The target was a DUF4258 domain-containing protein from Caldilineaceae: MTVKFTLHASRRMVQRRVSEQVVLDTIDSPDDIVIGEMGESIAIRRHLRDEIRVVYEENPDGVYVVFTVIRTRISEQGDD

The starting binder was a nanobody: QVQLVESGGGLVRTGGSLRLSCAASGSIASIGKVKWYRQAPGLQREWIATIRSTGSTSYASSVEGRFTGSRENEETVYLYLNNLEPEDTAVYYCEVLDFGTRERYWGQGTQVTVSS

Predicted complex (target, then binder):
Amino acid sequence: MTVKFTLHASRRMVQRRVSEQVVLDTIDSPDDIVIGEMGESIAIRRHLRDEIRVVYEENPDGVYVVFTVIRTRISEQGDD
Amino acid sequence: QVQLVESGGGLVRTGGSLRLSCAASGSIASIGKVKWYRQAPGLQREWIATIRSTGSTSYASSVEGRFTGSRENEETVYLYLNNLEPEDTAVYYCEVLDFGTRERYWGQGTQVTVSS
């Protein structure tokens, strides 16, 4: 599996403290995958107390391009 | 607001070549795909090419072998039109799919006219 990151994705990974390994784990072993209306893939995985979403495209040559990452704290919704 | 600007159209003779470009007038976070379309007078808009995130391409049979799409960077995409024929006369449009923001952008079009 060859994975490339856009500049935007790399910036979001720094901002949201998401390592390359977490991105690779999310793509390789997601809890769920959603396909967006433009054909983008969204891999979703729980990591500790957060949900990680990775937006990517798998190209015909087997290369994965990552466009952004989203990190949402799950435990704050469950503190009720 | 992001707008796409197509350019590079013009008048050429049969057998001629042009290079069209598609550039964003604002910030686009992450271009996933770029698609090219054309519309001849009185006809429906026709898909002609797709350029994917790694630069891999697909073409409509009507242009395969004559047109080549490429990506230069996150903001600029080209479509090379070679061996042009009068039937290629149309307004050419690009559509950019930003997978970072999940937005679509369209240009206003650039006219290509091929004389016999």

The site centered on the target's strands, where V63, V65 and F67 offered hydrophobic surface beside the acidic E40 and E57. Around them lay the loop residues T6, M38, P60 and D61, and H8 on a helix. The nanobody reached this site with all three CDR loops, and its K33 formed a salt bridge with the target's E57. Numbering runs sequentially along each chain, without an antibody scheme.

None of these binders was made or assayed, and every structure and binding effect here is a computed prediction. Each variant was compared with its parent, the best design up to that point.

With S53N and R102K, the binder was predicted to grip the target far worse. In the parent, S53 in CDR2 hydrogen-bonded to the target's E57 and N59, while R102 in CDR3 formed a salt bridge with E40. Both substitutions looked conservative, yet the variant had no reliable docked position, so the cause was unclear.

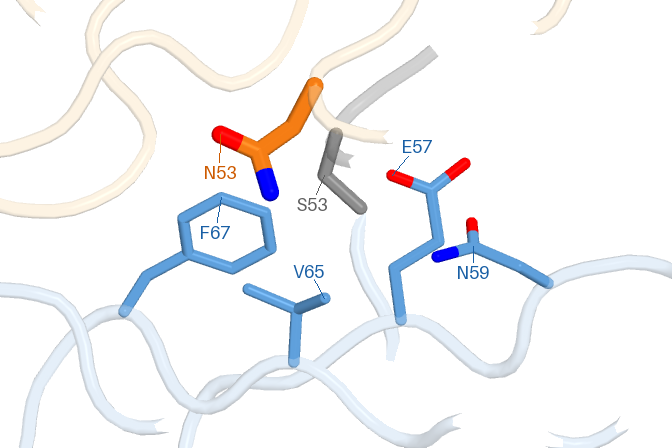
S53N near the target's E57, N59, V65 and F67, with the old side chain gray, the new one orange and target residues blue. These views use one predicted model apiece and draw its polar contacts as dashes; the text goes by what most predictions agree on, which may be fewer bonds.

The bottom line on I31D and R102N was much poorer predicted binding, again without a dependable pose. I31 in CDR1 had only grazed the target's F67. The pair added a negative charge and removed a positive one, which may have been unwelcome at a site with several acidic residues.

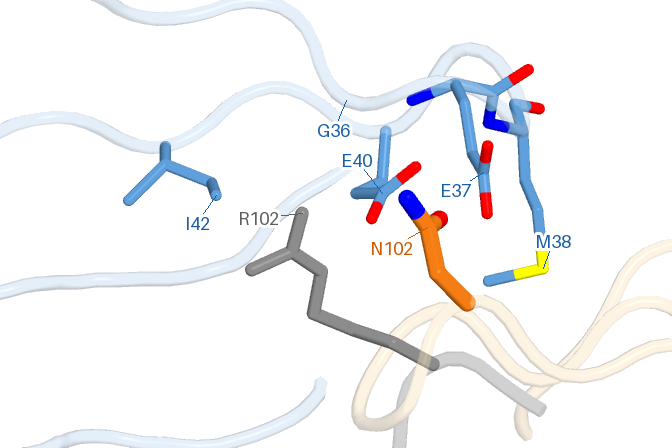
R102N laid onto the parent's pose, near the target's M38 and E40.

Under T54S and F99L, predicted affinity moved downward. S54 in CDR2 kept threonine's contacts with the target's N59 and V63 and added hydrogen bonds to N59's neighborhood, including D61. In CDR3, F99 had spanned the target's M38, E40, E57 and F67, whereas leucine reached only E40 and F67. Losing the broad, flat ring seemed the likelier cause, though neither substitution was tried alone.

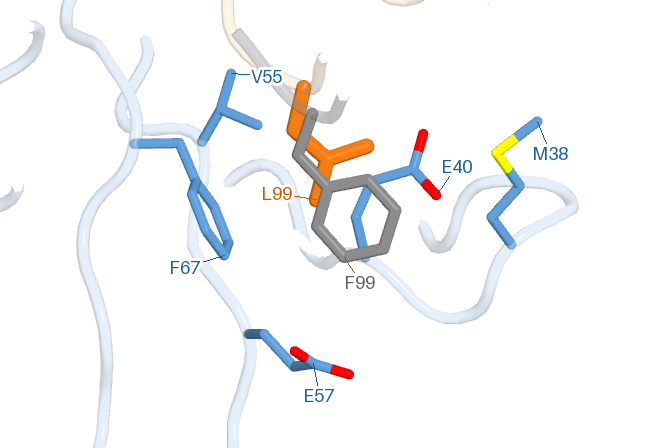
F99L among the target's M38, E40, E57 and F67.

What S53T and T54R did to predicted binding was reduce it sharply. The original CDR2 pair hydrogen-bonded to the target's N59 and rested against V63, V65 and F67. A branched threonine beside a long, charged arginine may have disturbed that fit, but the modelled complex was too uncertain to tell.

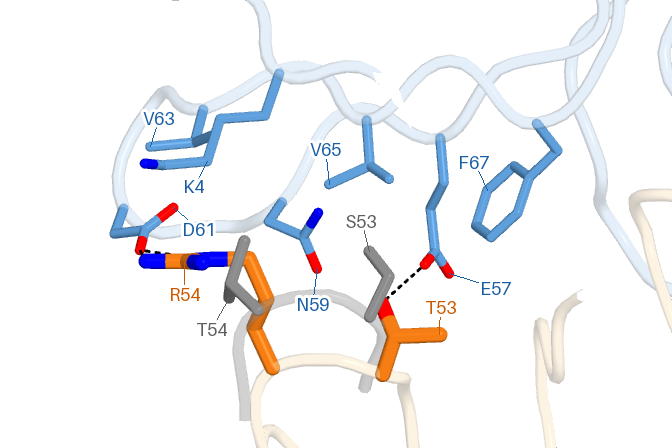
S53T and T54R near the target's E57, N59, D61 and V63.

The A29D and I31Y variant's engagement with the target likely faded a great deal, and no convincing pose emerged. A29 in CDR1 had sat against the target's H8. Aspartate is costly to shield from water in such a contact, although the bulky tyrosine at 31 could also have been responsible.

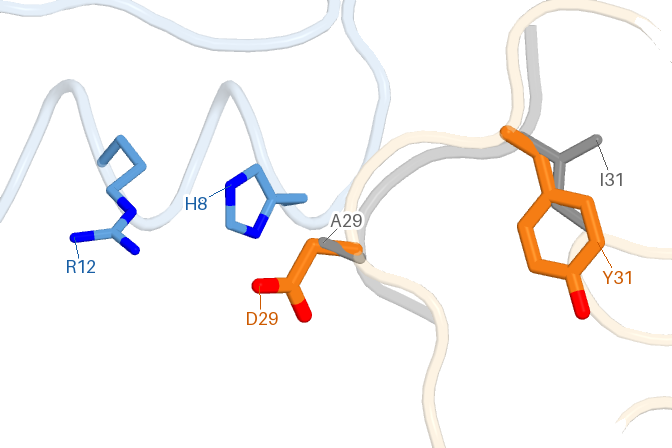
A29D and I31Y laid onto the parent's pose, near the target's H8 and R12.

With R52K and D98T, the modelled grip was far weaker. R52 in CDR2 had leaned on the target's P60, and D98 in CDR3 had only brushed M38. Lysine kept the charge but lacked arginine's flat end, while D98 may have helped shape its loop. With the variant's placement uncertain, both ideas remained guesses.

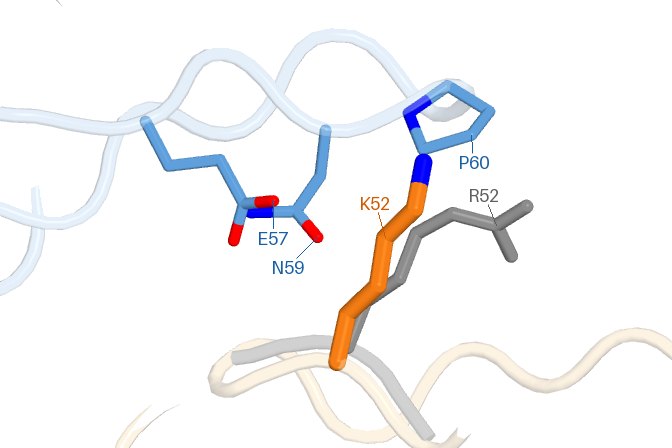
R52K laid onto the parent's pose, near the target's E57, N59 and P60.

For S30Y and F99Y, the bottom line was much poorer computed binding, with no trustworthy pose. S30 in CDR1 had hydrogen-bonded to the target's T6 and the backbone of F67, where a large ring might not fit. Tyrosine at 99 kept the aromatic ring but added a hydroxyl, which would need both room and a partner.

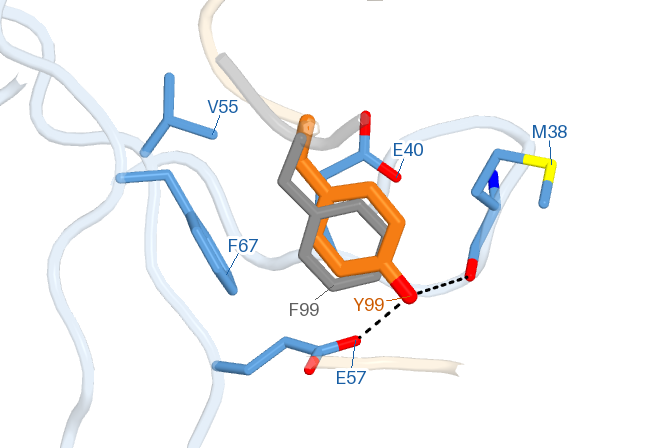
F99Y among the target's M38, E40, E57 and F67.

Under G32P and G100L, expected affinity fell steeply, and the binder found no settled position. G32 in CDR1 had lightly touched the target's E57 and F67, and G100 in CDR3 lay near H8, F67 and T68. Proline restricts the backbone and leucine needs considerable space, so either may have overwhelmed a glycine's position.

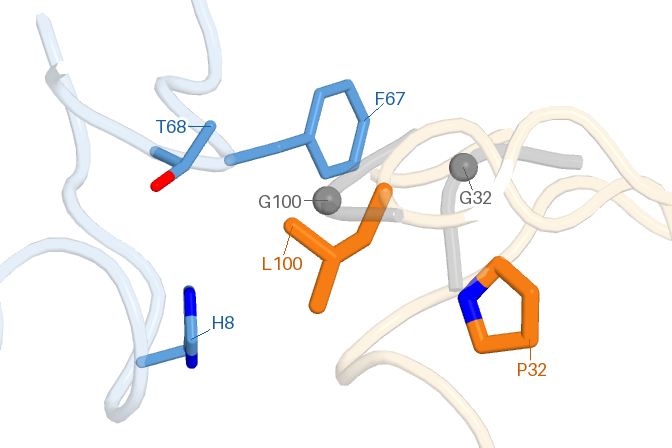
G32P and G100L near the target's H8, F67 and T68.

The predicted effect of R52E and F99V was to cut binding severely, leaving the pose in doubt. Glutamate at 52 would bring a negative charge near the target's E57. Valine at 99 was probably too short to cover the stretch from M38 to F67 that phenylalanine had occupied.

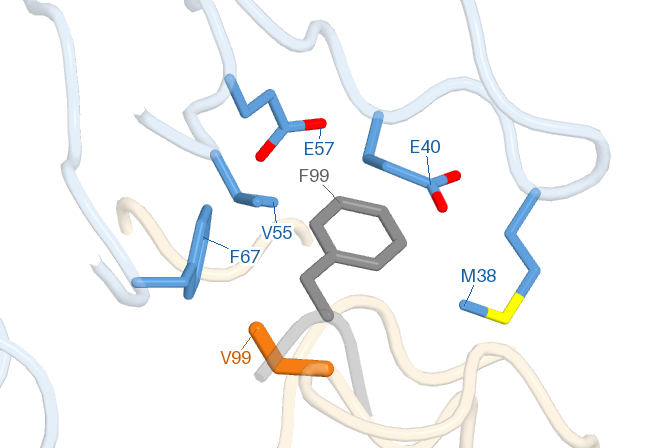
F99V laid onto the parent's pose, among the target's M38, E40, E57 and F67.

With F99M and R102D, engagement likely dropped a long way, and no credible complex was obtained. Methionine exchanged a rigid ring for a flexible chain. Aspartate at 102 would face the target's E40, plausibly turning an attraction into a repulsion.

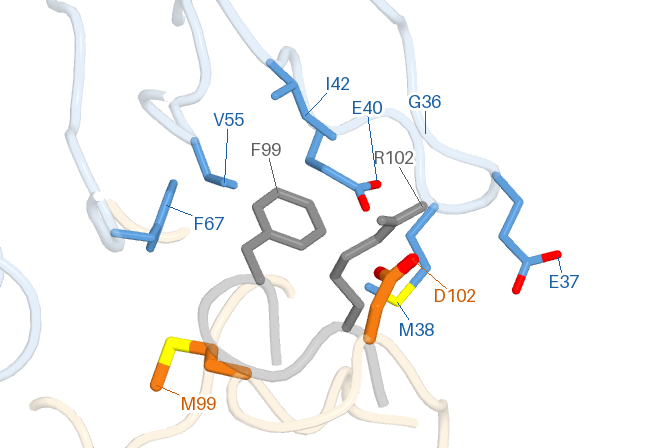
F99M and R102D laid onto the parent's pose, near the target's M38, E40 and F67.

With R52Y and T101Y, the binder was predicted to grip the target far better. Y52 rested on the target's P60 as arginine had, and aromatic rings generally stack well on proline. T101 in CDR3 had made no lasting contact, but Y101 reached the target's H8. Nearby, the binder's T54 traded its hydrogen bond to N59 for one to D61, and S53 lost its bonds to E57. Ring packing at the two edges of the site plausibly outweighed those losses, though the tyrosines' shares could not be separated. This variant became the parent.

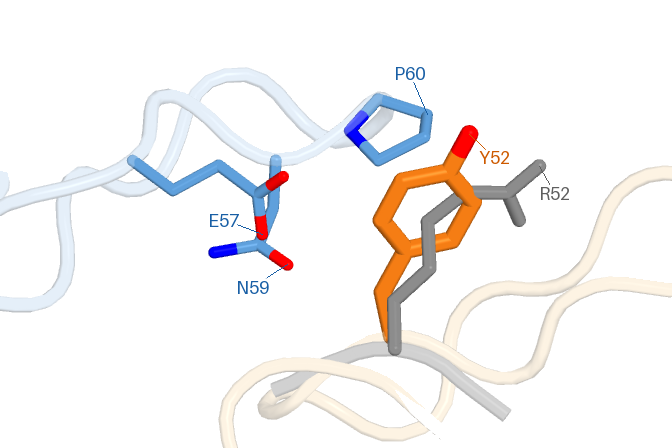
R52Y beside the target's E57, N59 and P60.

The bottom line on D98Q and Y101L was much poorer predicted binding, without a reliable pose. Leucine removed the ring that had just met the target's H8. However, this was also another loss involving the binder's D98, which hardly touched the target, so an effect on CDR3's shape remained possible.

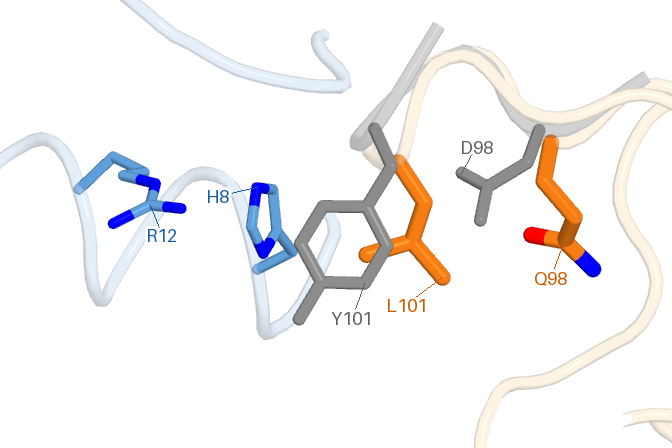
D98Q and Y101L near the target's H8 and R12.

Under I31F and R104F, computed affinity declined. F31 found no steady partner on the target. In CDR3, F104 still lay against the target's M38, but could not make the hydrogen bond that R104 gave to the backbone of E37 in this parent. The binder's S53 regained its bonds to E57, apparently without making up the difference.

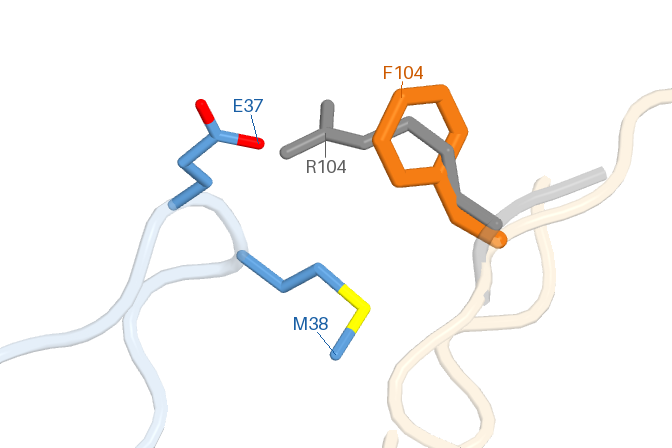
R104F beside the target's E37 and M38.

What S56A and F99I did to modelled binding was reduce it greatly. A56 in CDR2 stayed against the target's P60 but lacked the hydroxyl that had bonded to D61. I99 kept M38, E40 and F67 but, like leucine earlier, missed E57. Each substitution gave up a contact, and either could have mattered.

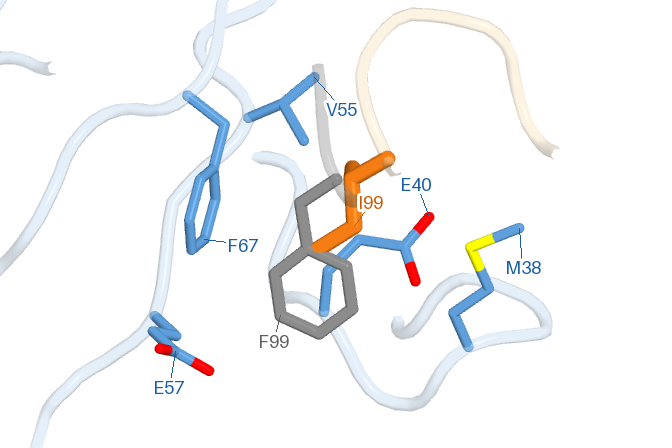
F99I among the target's M38, E40, E57 and F67.

The S53Y and R102A variant's engagement with the target likely intensified. Y53 gave up serine's side-chain hydrogen bond to the target's N59 but kept the backbone one, and its ring extended across V65 and F67 to T6. The binder's T54 gained bonds to N59, while S56 lost its bond to D61. A102 abandoned the salt bridge with E40, so that bridge was dispensable here, perhaps offset by the wider packing at 53. Both substitutions were carried forward.

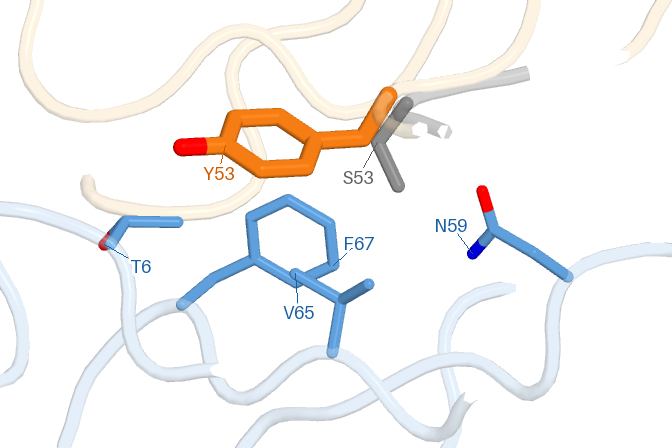
S53Y against the target's T6, N59, V65 and F67.

With G32A and G100A, the predicted grip was better. Where the glycines had only skimmed the surface, A32 now pressed on the target's F67, and A100 on H8, F67 and T68. Methyl groups seemed to fill small gaps that proline and leucine may not have suited, and might also have steadied the loops. The binder's S56 recovered its bond to D61 and Y52 reached N59, although S30 lost its hydrogen bonds to T6 and F67. This pair was kept too.

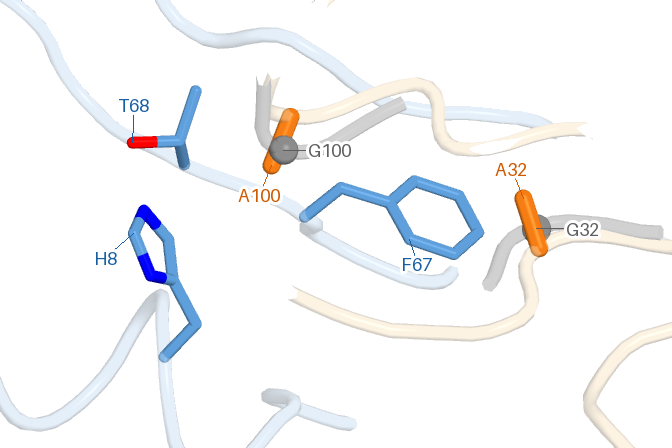
G32A and G100A near the target's H8, F67 and T68.

That variant was the best overall, with a confidently modelled interface and far better predicted binding than the start. It carried G32A, R52Y, S53Y, G100A, T101Y and R102A: QVQLVESGGGLVRTGGSLRLSCAASGSIASIAKVKWYRQAPGLQREWIATIYYTGSTSYASSVEGRFTGSRENEETVYLYLNNLEPEDTAVYYCEVLDFAYAERYWGQGTQVTVSS

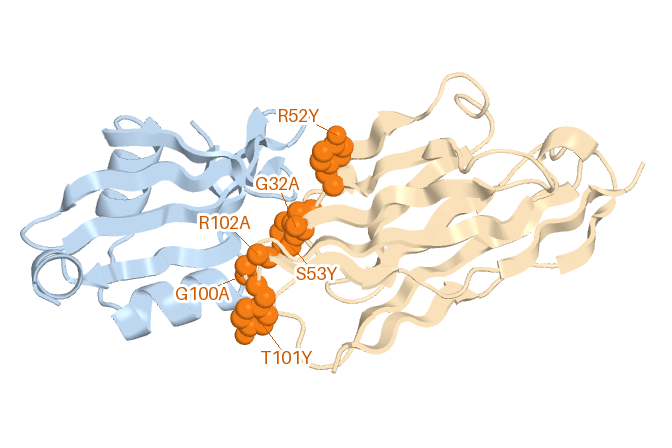
The whole final complex, with the target pale blue, the binder pale orange and side chains that differ from the start shown as orange spheres.

For this target, the predictions favored close packing around its F67, supplied by the binder's F99 and Y53 and by small alanines at 32 and 100. They also favored tyrosines at 52 and 101, against the target's P60 and H8. The best design retained K33 opposite E57, hydroxyl side chains at 54 and 56 for the target's N59 and D61, and L97 and R104 against M38. The salt bridge from 102 to E40 was optional, at least alongside Y53.

The predictions argued most consistently against replacing F99, since every variant that did so lost ground, even with tyrosine. Variants that added acidic residues, put proline at 32 or leucine at 100, or altered I31 or D98 were also disfavored. Because substitutions always came in pairs, these preferences describe combinations more securely than single residues.